Editing a nanobody against a RelE/ParE family toxin

A histidine on an exposed helix face sat at the centre of this site, with aromatic residues and methionines nearby and a strand edge alongside. The target was a type II toxin-antitoxin system RelE/ParE family toxin from Aequorivita, possibly just one domain of it.

Target sequence: MDFNLEFSREADIEFNTIDCFFCAIGVGARFHKDFHLQMMRIQSNPFQFQVRYGDIRIVHLKDFKYSIHYNVVNETITVLRILNQHQSY

Starting nanobody: QVQLQESGGGLVQAGGSLRLSCAASGSISSFFLTGWYRQAPGKLRELVAAITGRGRTDYADSVKGRFTISRDNAKNTVYLQMNSLKAEDTAVYYCNAFVRRGRTFRNYWGQGTQVTVSS

Predicted starting complex, target first:
């Protein structure tokens, strides 16, 4: 099954800020790779990660201290937030 | 719609070299990430090398120092130069493009090219 994959407006802003930071310190490609790998895990089976709060599921990046918060509605995966693991949500 | 076509696979002796090509139907500099994956029989597909739209690269630990990803934007082609090949590198190699348009993402895959390394 091929789920549609998109960012919320808030996640888009967060991603761009994080990407700008990691590109500036020279690890942008590693960040893109890590992010893509986690997005592929989500897209292959968005239900494999349990709901944590509300209807939201969380996947952690492997090499960076950030987490992808997403939900699944009507065959669309929406990344709602991309948060530092020390942030409240 | 992005289409990807791999070429350059084949049979090679251990210690040898191959160069894989992935021709894309779109502008590869506009892709979020382009990369090479491989899958050996009975194993999961694994990332080998990736290149961002800005040209930054990253590699799996198992291929660092032996493989080089590069691109030719004029030809919309991504390359994987594979040197010092080992039997463990035998796999089907797939080209992938992770493409962002606005806030949506799409994954595109080639059909794969077989690389076989004999001892």

All structures were predictions, and every verdict on binding was computed from them rather than measured. Numbering runs sequentially along each chain, without an antibody scheme.

That histidine, the target's His36, initially touched the binder's Leu33, Tyr37, Phe98 and Asn107, while the binder's CDR3 paired with the target's strand at Leu5 and Phe7. Each candidate was made from, and compared with, the best design so far, called the baseline. All edits were to the binder.

1. With methionine in place of Arg100 in CDR3, the candidate ranked worse. The arginine had packed on the target's Phe7 and formed a salt bridge with its Asp12. Methionine held no steady contact, and the pose shifted, bringing CDR2 against the target's Asn16 and Cys23 while CDR1 lost its packing on His32. The charge pair had probably helped anchor the loop.

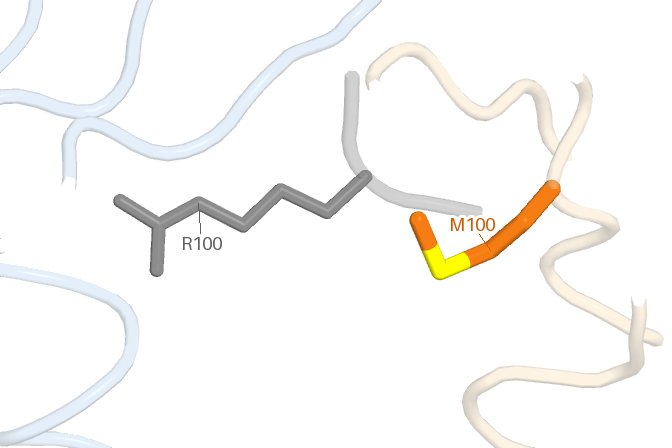
Methionine (orange) in place of Arg100 (gray), with the old binder laid onto the new pose and no target residue (blue in close-ups) near enough to draw. Dashes in these pictures mark polar contacts in a single prediction; the description keeps to bonds found in a majority of the models.

2. Aspartate in place of Asn107 in CDR3 was predicted to improve binding. Asparagine had hydrogen-bonded to the target's His36 and Gln43; aspartate kept the His36 bond and also packed against that ring. Elsewhere, the binder's Arg100 gained a hydrogen bond to the target's Asn16, and its Phe105 reached the target's Phe35. A carboxylate may suit the histidine better than an amide, especially if the ring is protonated. This became the baseline.

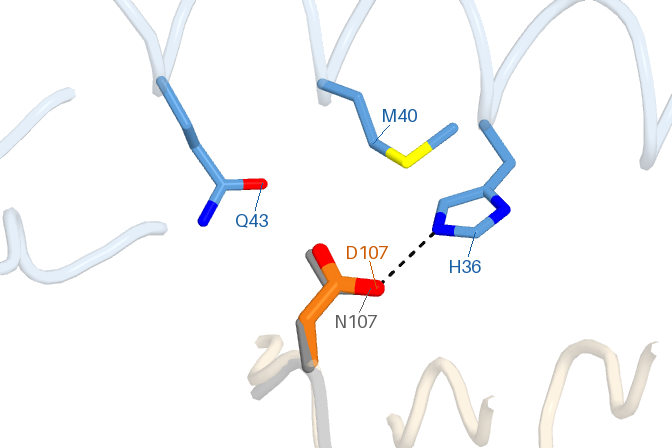
Aspartate in place of Asn107, with the target's His36, Met40 and Gln43.

3. Valine in place of Phe105 in CDR3 ranked far worse. The phenylalanine had made a backbone hydrogen bond with the target's Leu5 while its ring covered Leu5, Phe7 and Phe35. No reliable pose emerged with valine, which was presumably too short to span that hydrophobic patch.

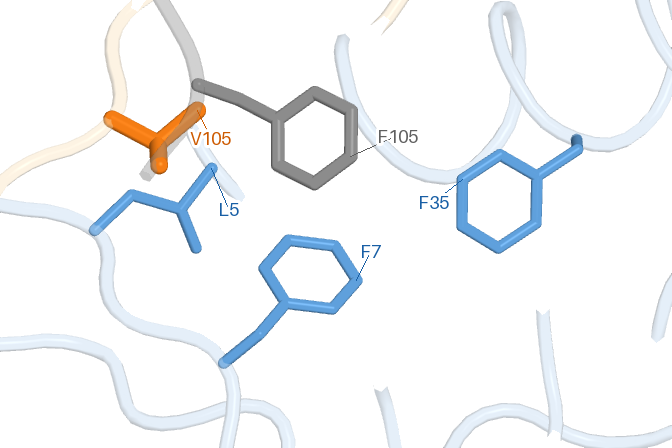
Valine in place of Phe105, with the target's Leu5, Phe7 and Phe35.

4. Glutamate in place of Asp58 in CDR2, together with lysine in place of Asn96 in CDR3, was predicted to bind far worse. Asp58 had formed a salt bridge with the target's Lys33, whereas Asn96 only grazed its His36. The candidate could not be placed with confidence. A longer acid might have misaligned the bridge, or lysine might have been unwelcome near the histidine, but the effects could not be separated.

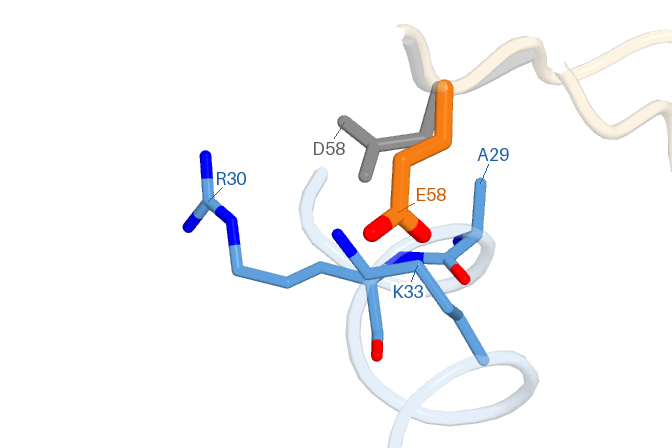
Glutamate in place of Asp58, overlaid on the earlier pose, with the target's Ala29, Arg30 and Lys33.

5. This candidate had tyrosine in place of Phe32 in CDR1 and serine in place of Asp107, and it ranked far worse. Phe32 had nestled among the target's Phe15, His32 and Phe35, with a backbone hydrogen bond to His32, while Asp107 held the target's His36. The binding mode became uncertain. Either the added hydroxyl in an aromatic cluster or the missing carboxylate could have contributed.

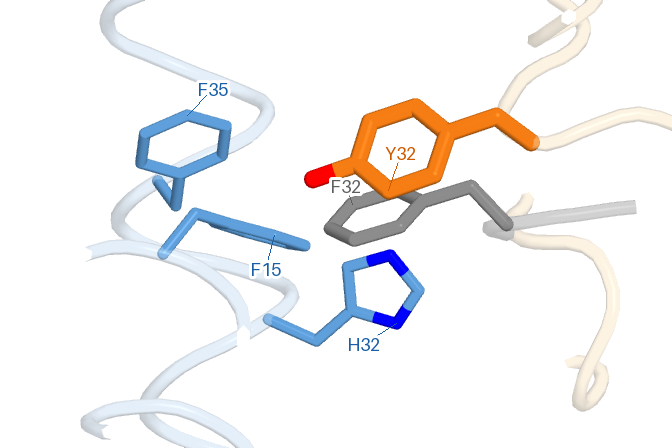
Tyrosine in place of Phe32, with the target's Phe15, His32 and Phe35.

6. Proline in place of Phe32 and glycine in place of Asp107 were together predicted to impair binding severely. No convincing complex formed. Proline has neither an aromatic ring for the target's Phe15 and Phe35 nor a backbone NH, and glycine offers no side chain to its His36. Both losses plausibly mattered, though their shares were unknown.

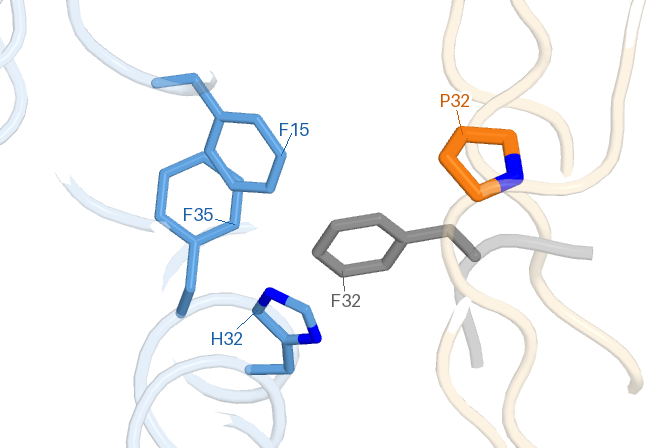
Proline in place of Phe32, with the target's Phe15, His32 and Phe35.

7. With phenylalanine in place of Arg103 and isoleucine in place of Phe105, both in CDR3, the design ranked far worse. Arg103 had hydrogen-bonded to the backbone of the target's Phe7 and lain along Ser8, Arg9 and Asp12, next to where Phe105 gripped the strand. The pose was no longer dependable. The pair removed both a polar anchor and the ring over the target's Leu5, so neither edit could be singled out.

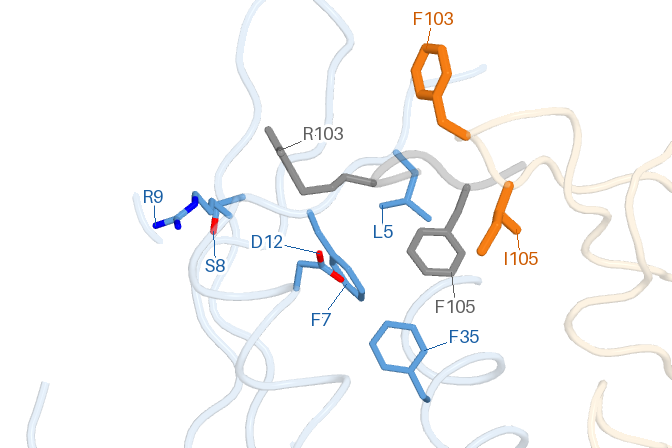
Phenylalanine in place of Arg103 and isoleucine in place of Phe105, overlaid on the earlier pose, with the target's Leu5, Phe7, Ser8, Arg9, Asp12 and Phe35.

8. Threonine in place of Phe105 was predicted to bind far worse. As with valine, no trustworthy pose replaced the ring's contacts with the target's Leu5, Phe7 and Phe35. Both of these branched residues normally favor strands, so the likelier problem was lost side-chain packing rather than backbone preference.

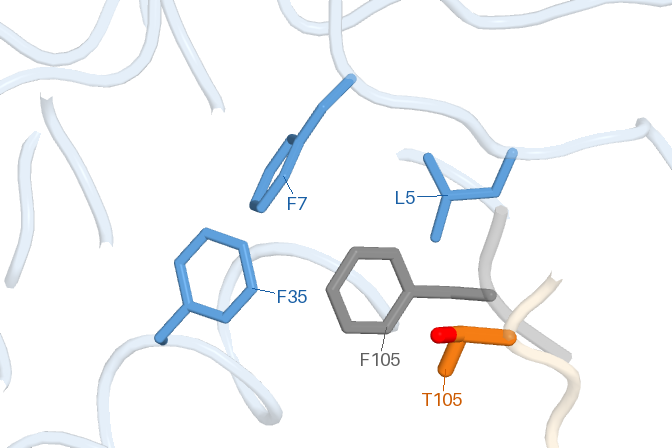
Threonine in place of Phe105, overlaid on the earlier pose, with the target's Leu5, Phe7 and Phe35.

9. The candidate with histidine in place of Phe98 in CDR3 ranked far worse. Phe98 had sat between the target's strand and helix, against Leu5, Phe35, His36 and Met39. Histidine left the docking unresolved. Although it is also a flat ring, it is smaller and more polar, probably a poor match for such greasy surroundings.

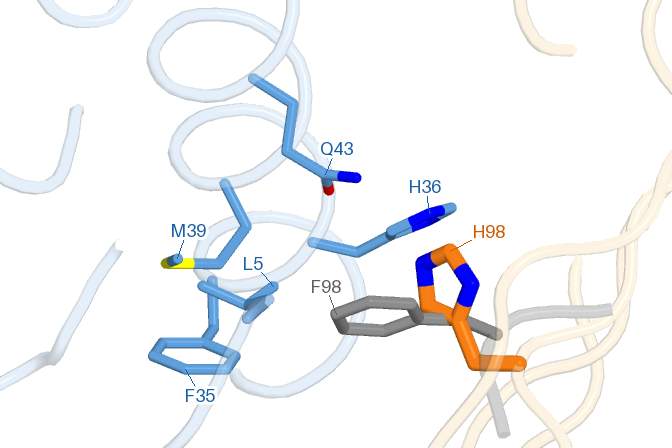
Histidine in place of Phe98, overlaid on the earlier pose, with the target's Leu5, Phe35, His36, Met39 and Gln43.

10. Alanine in place of Arg103 was predicted to impair binding greatly. The model found no secure placement. Alanine could in principle have kept the backbone pairing with the target's Phe7, which suggests that the arginine side chain itself mattered, lying along the target's Ser8, Arg9 and acidic Asp12.

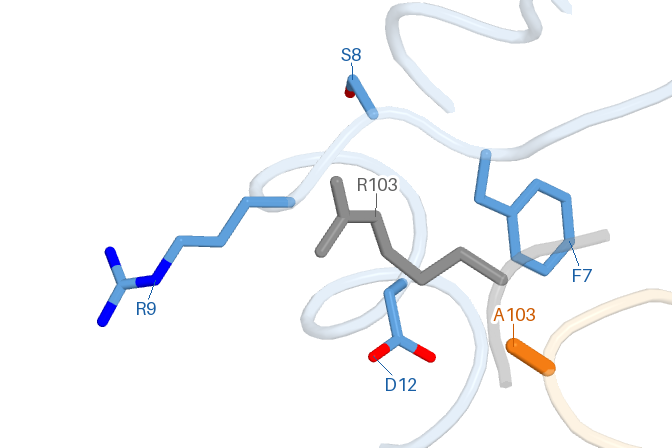
Alanine in place of Arg103, overlaid on the earlier pose, with the target's Phe7, Ser8, Arg9 and Asp12.

11. Isoleucine in place of Thr57 in CDR2, combined with leucine in place of Asp107, ranked far worse. Thr57 had merely brushed the target's Ala29, while Asp107 hydrogen-bonded to its His36. No credible pose remained. Leucine cannot make that bond, making it the more obvious suspect, but neither edit was tested alone.

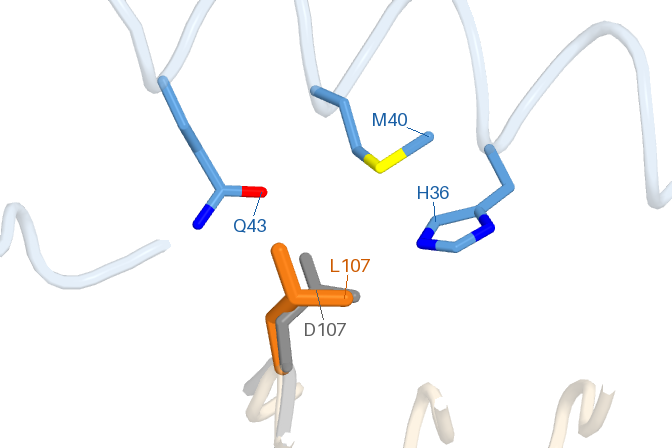
Leucine in place of Asp107, overlaid on the earlier pose, with the target's His36, Met40 and Gln43.

12. With histidine in place of Asn96, the candidate was predicted to bind worse. Both residues made only glancing contact with the target's His36. The losses came elsewhere: the binder's Phe98 left the target's Met39, and its Arg100 left Phe7 and Asn16. The bulkier ring may have nudged CDR3, though its own contacts did not explain the result.

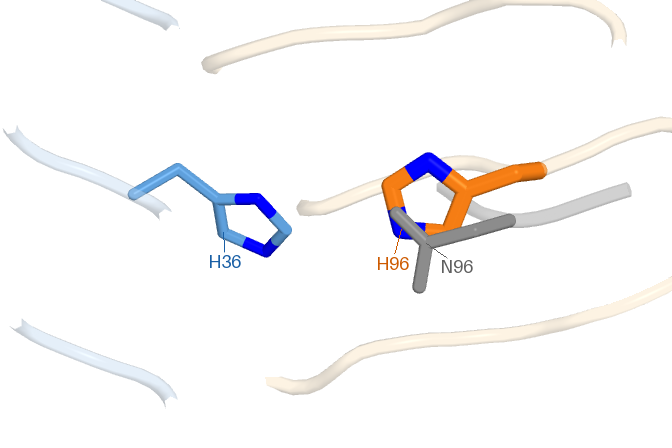
Histidine in place of Asn96, with the target's His36.

13. Asparagine in place of Phe98 ranked far worse. It packed on and hydrogen-bonded to the target's His36 but gave up Leu5, Phe35 and Met39. The binder's Tyr37 also lost the target's Met40, and its Arg100 lost Phe7 and Asn16. One new polar bond apparently could not repay the hydrophobic packing, consistent with the histidine result at this position.

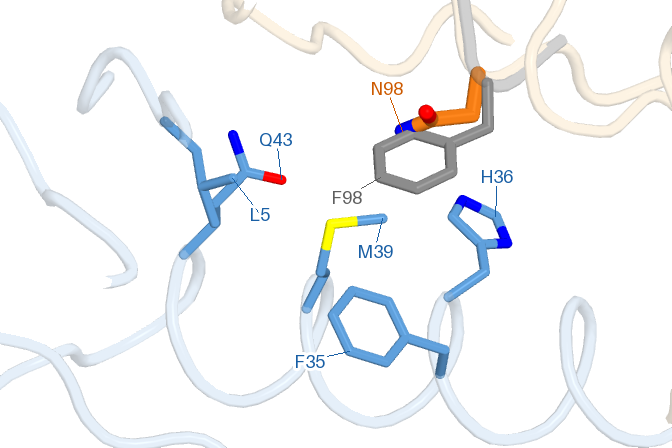
Asparagine in place of Phe98, with the target's Leu5, Phe35, His36, Met39 and Gln43.

14. Tyrosine in place of Phe32, this time with asparagine in place of Asp107, was predicted to bind far worse. Tyrosine kept the phenylalanine's contacts, and asparagine bonded to the target's His36 and Gln43 as at the start. The binder's Tyr37 and Asn96 gained contacts, but its Phe98 lost the target's Leu5 and its Arg100 lost Phe7. Undoing the earlier aspartate edit probably cost something, and the hydroxyl may have too; the contacts did not account for so large a drop.

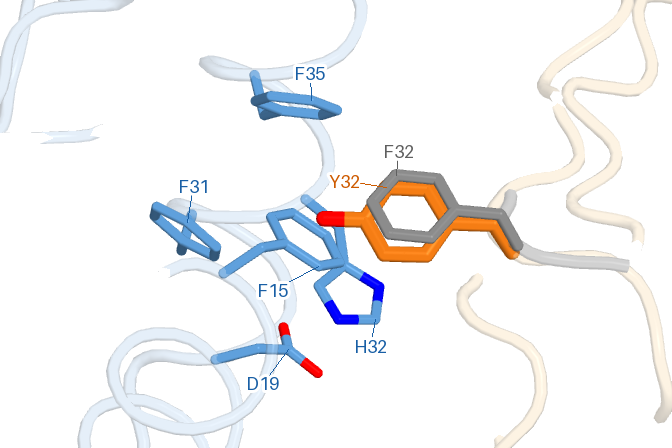
Tyrosine in place of Phe32, with the target's Phe15, Asp19, Phe31, His32 and Phe35.

15. The design with serine in place of Arg100 ranked far worse. In the baseline, the arginine had reached the target's Phe7, Asp12 and Asn16; with serine, the pose was in doubt. Since neither long, neutral methionine nor short, polar serine could stand in, the position seemed to need a positive charge within reach of Asp12.

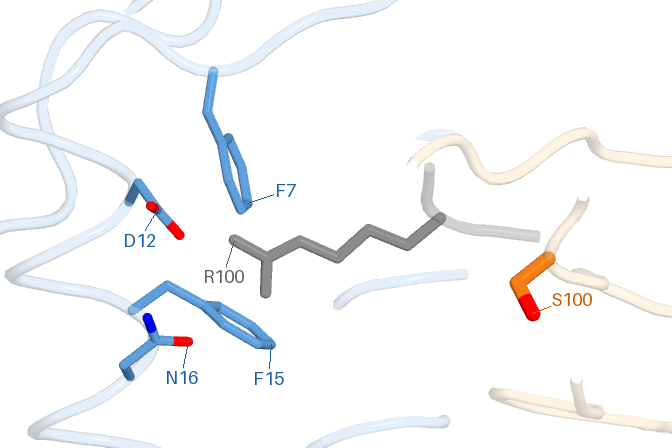
Serine in place of Arg100, overlaid on the earlier pose, with the target's Phe7, Asp12, Phe15 and Asn16.

16. Tryptophan in place of Phe32, along with glutamate in place of Arg56 in CDR2, was predicted to bind better. Tryptophan packed on the same target residues, Phe15, His32 and Phe35. Arg56 had only skimmed the target, whereas glutamate settled on its Gly28 and Ala29, and the binder's Arg54 gained a salt bridge to Asp19 and packing on Cys23. A few packing contacts lapsed, including the binder's Arg100 on Phe7 and Phe105 on Phe35. The larger ring may have filled the aromatic cluster better, and an acid may have suited the start of the helix, but neither could be credited alone. Both edits were kept.

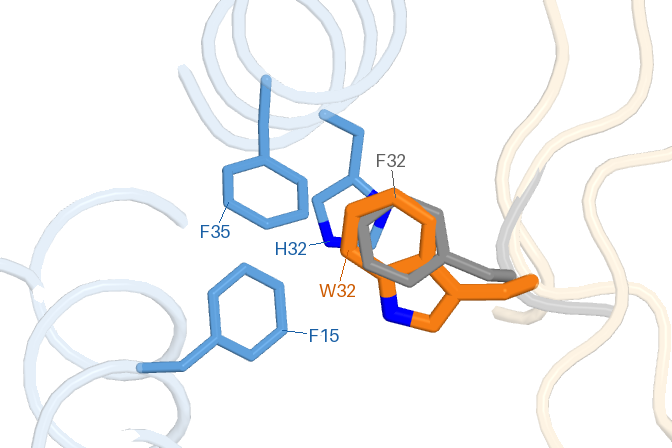
Tryptophan in place of Phe32, with the target's Phe15, His32 and Phe35.

That last candidate was the best overall, carrying Trp32, Glu56 and Asp107. It ranked far better than the start and had a confidently predicted interface.

Final nanobody: QVQLQESGGGLVQAGGSLRLSCAASGSISSFWLTGWYRQAPGKLRELVAAITGRGETDYADSVKGRFTISRDNAKNTVYLQMNSLKAEDTAVYYCNAFVRRGRTFRDYWGQGTQVTVSS

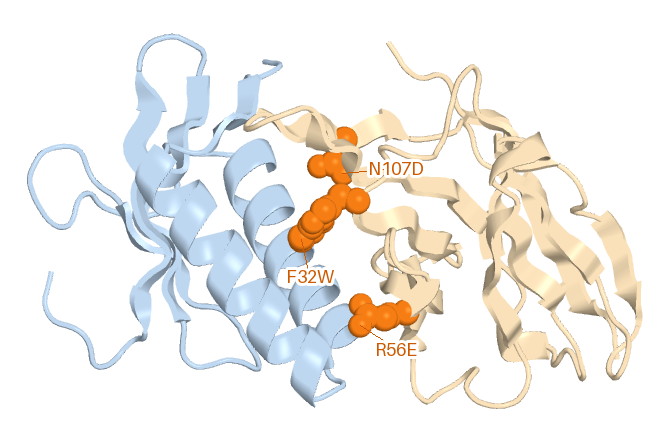
The final complex, with the target pale blue, the binder pale orange and side chains that differ from the start as orange spheres.

For this target, the predictions favored a binder with three aromatic anchors: phenylalanine at 98 against the target's Leu5, Phe35, His36 and Met39, phenylalanine at 105 over its Leu5 and Phe7, and tryptophan or phenylalanine at 32 among its Phe15, His32 and Phe35. Around them, they favored aspartate at 107 for the target's His36, arginine at 100 for its Asp12, and arginine at 103 along the strand edge. In CDR2, the best design paired Arg54 with the target's Asp19 and Asp58 with its Lys33, and carried Glu56, tested only alongside Trp32.

The predictions disfavored smaller or polar residues at 98 and 105, the loss of either arginine at 100 or 103, and bulkier residues at 96. Tyrosine or proline at 32 and serine, glycine or leucine at 107 also fared poorly, though only in paired edits, so those warnings were less certain.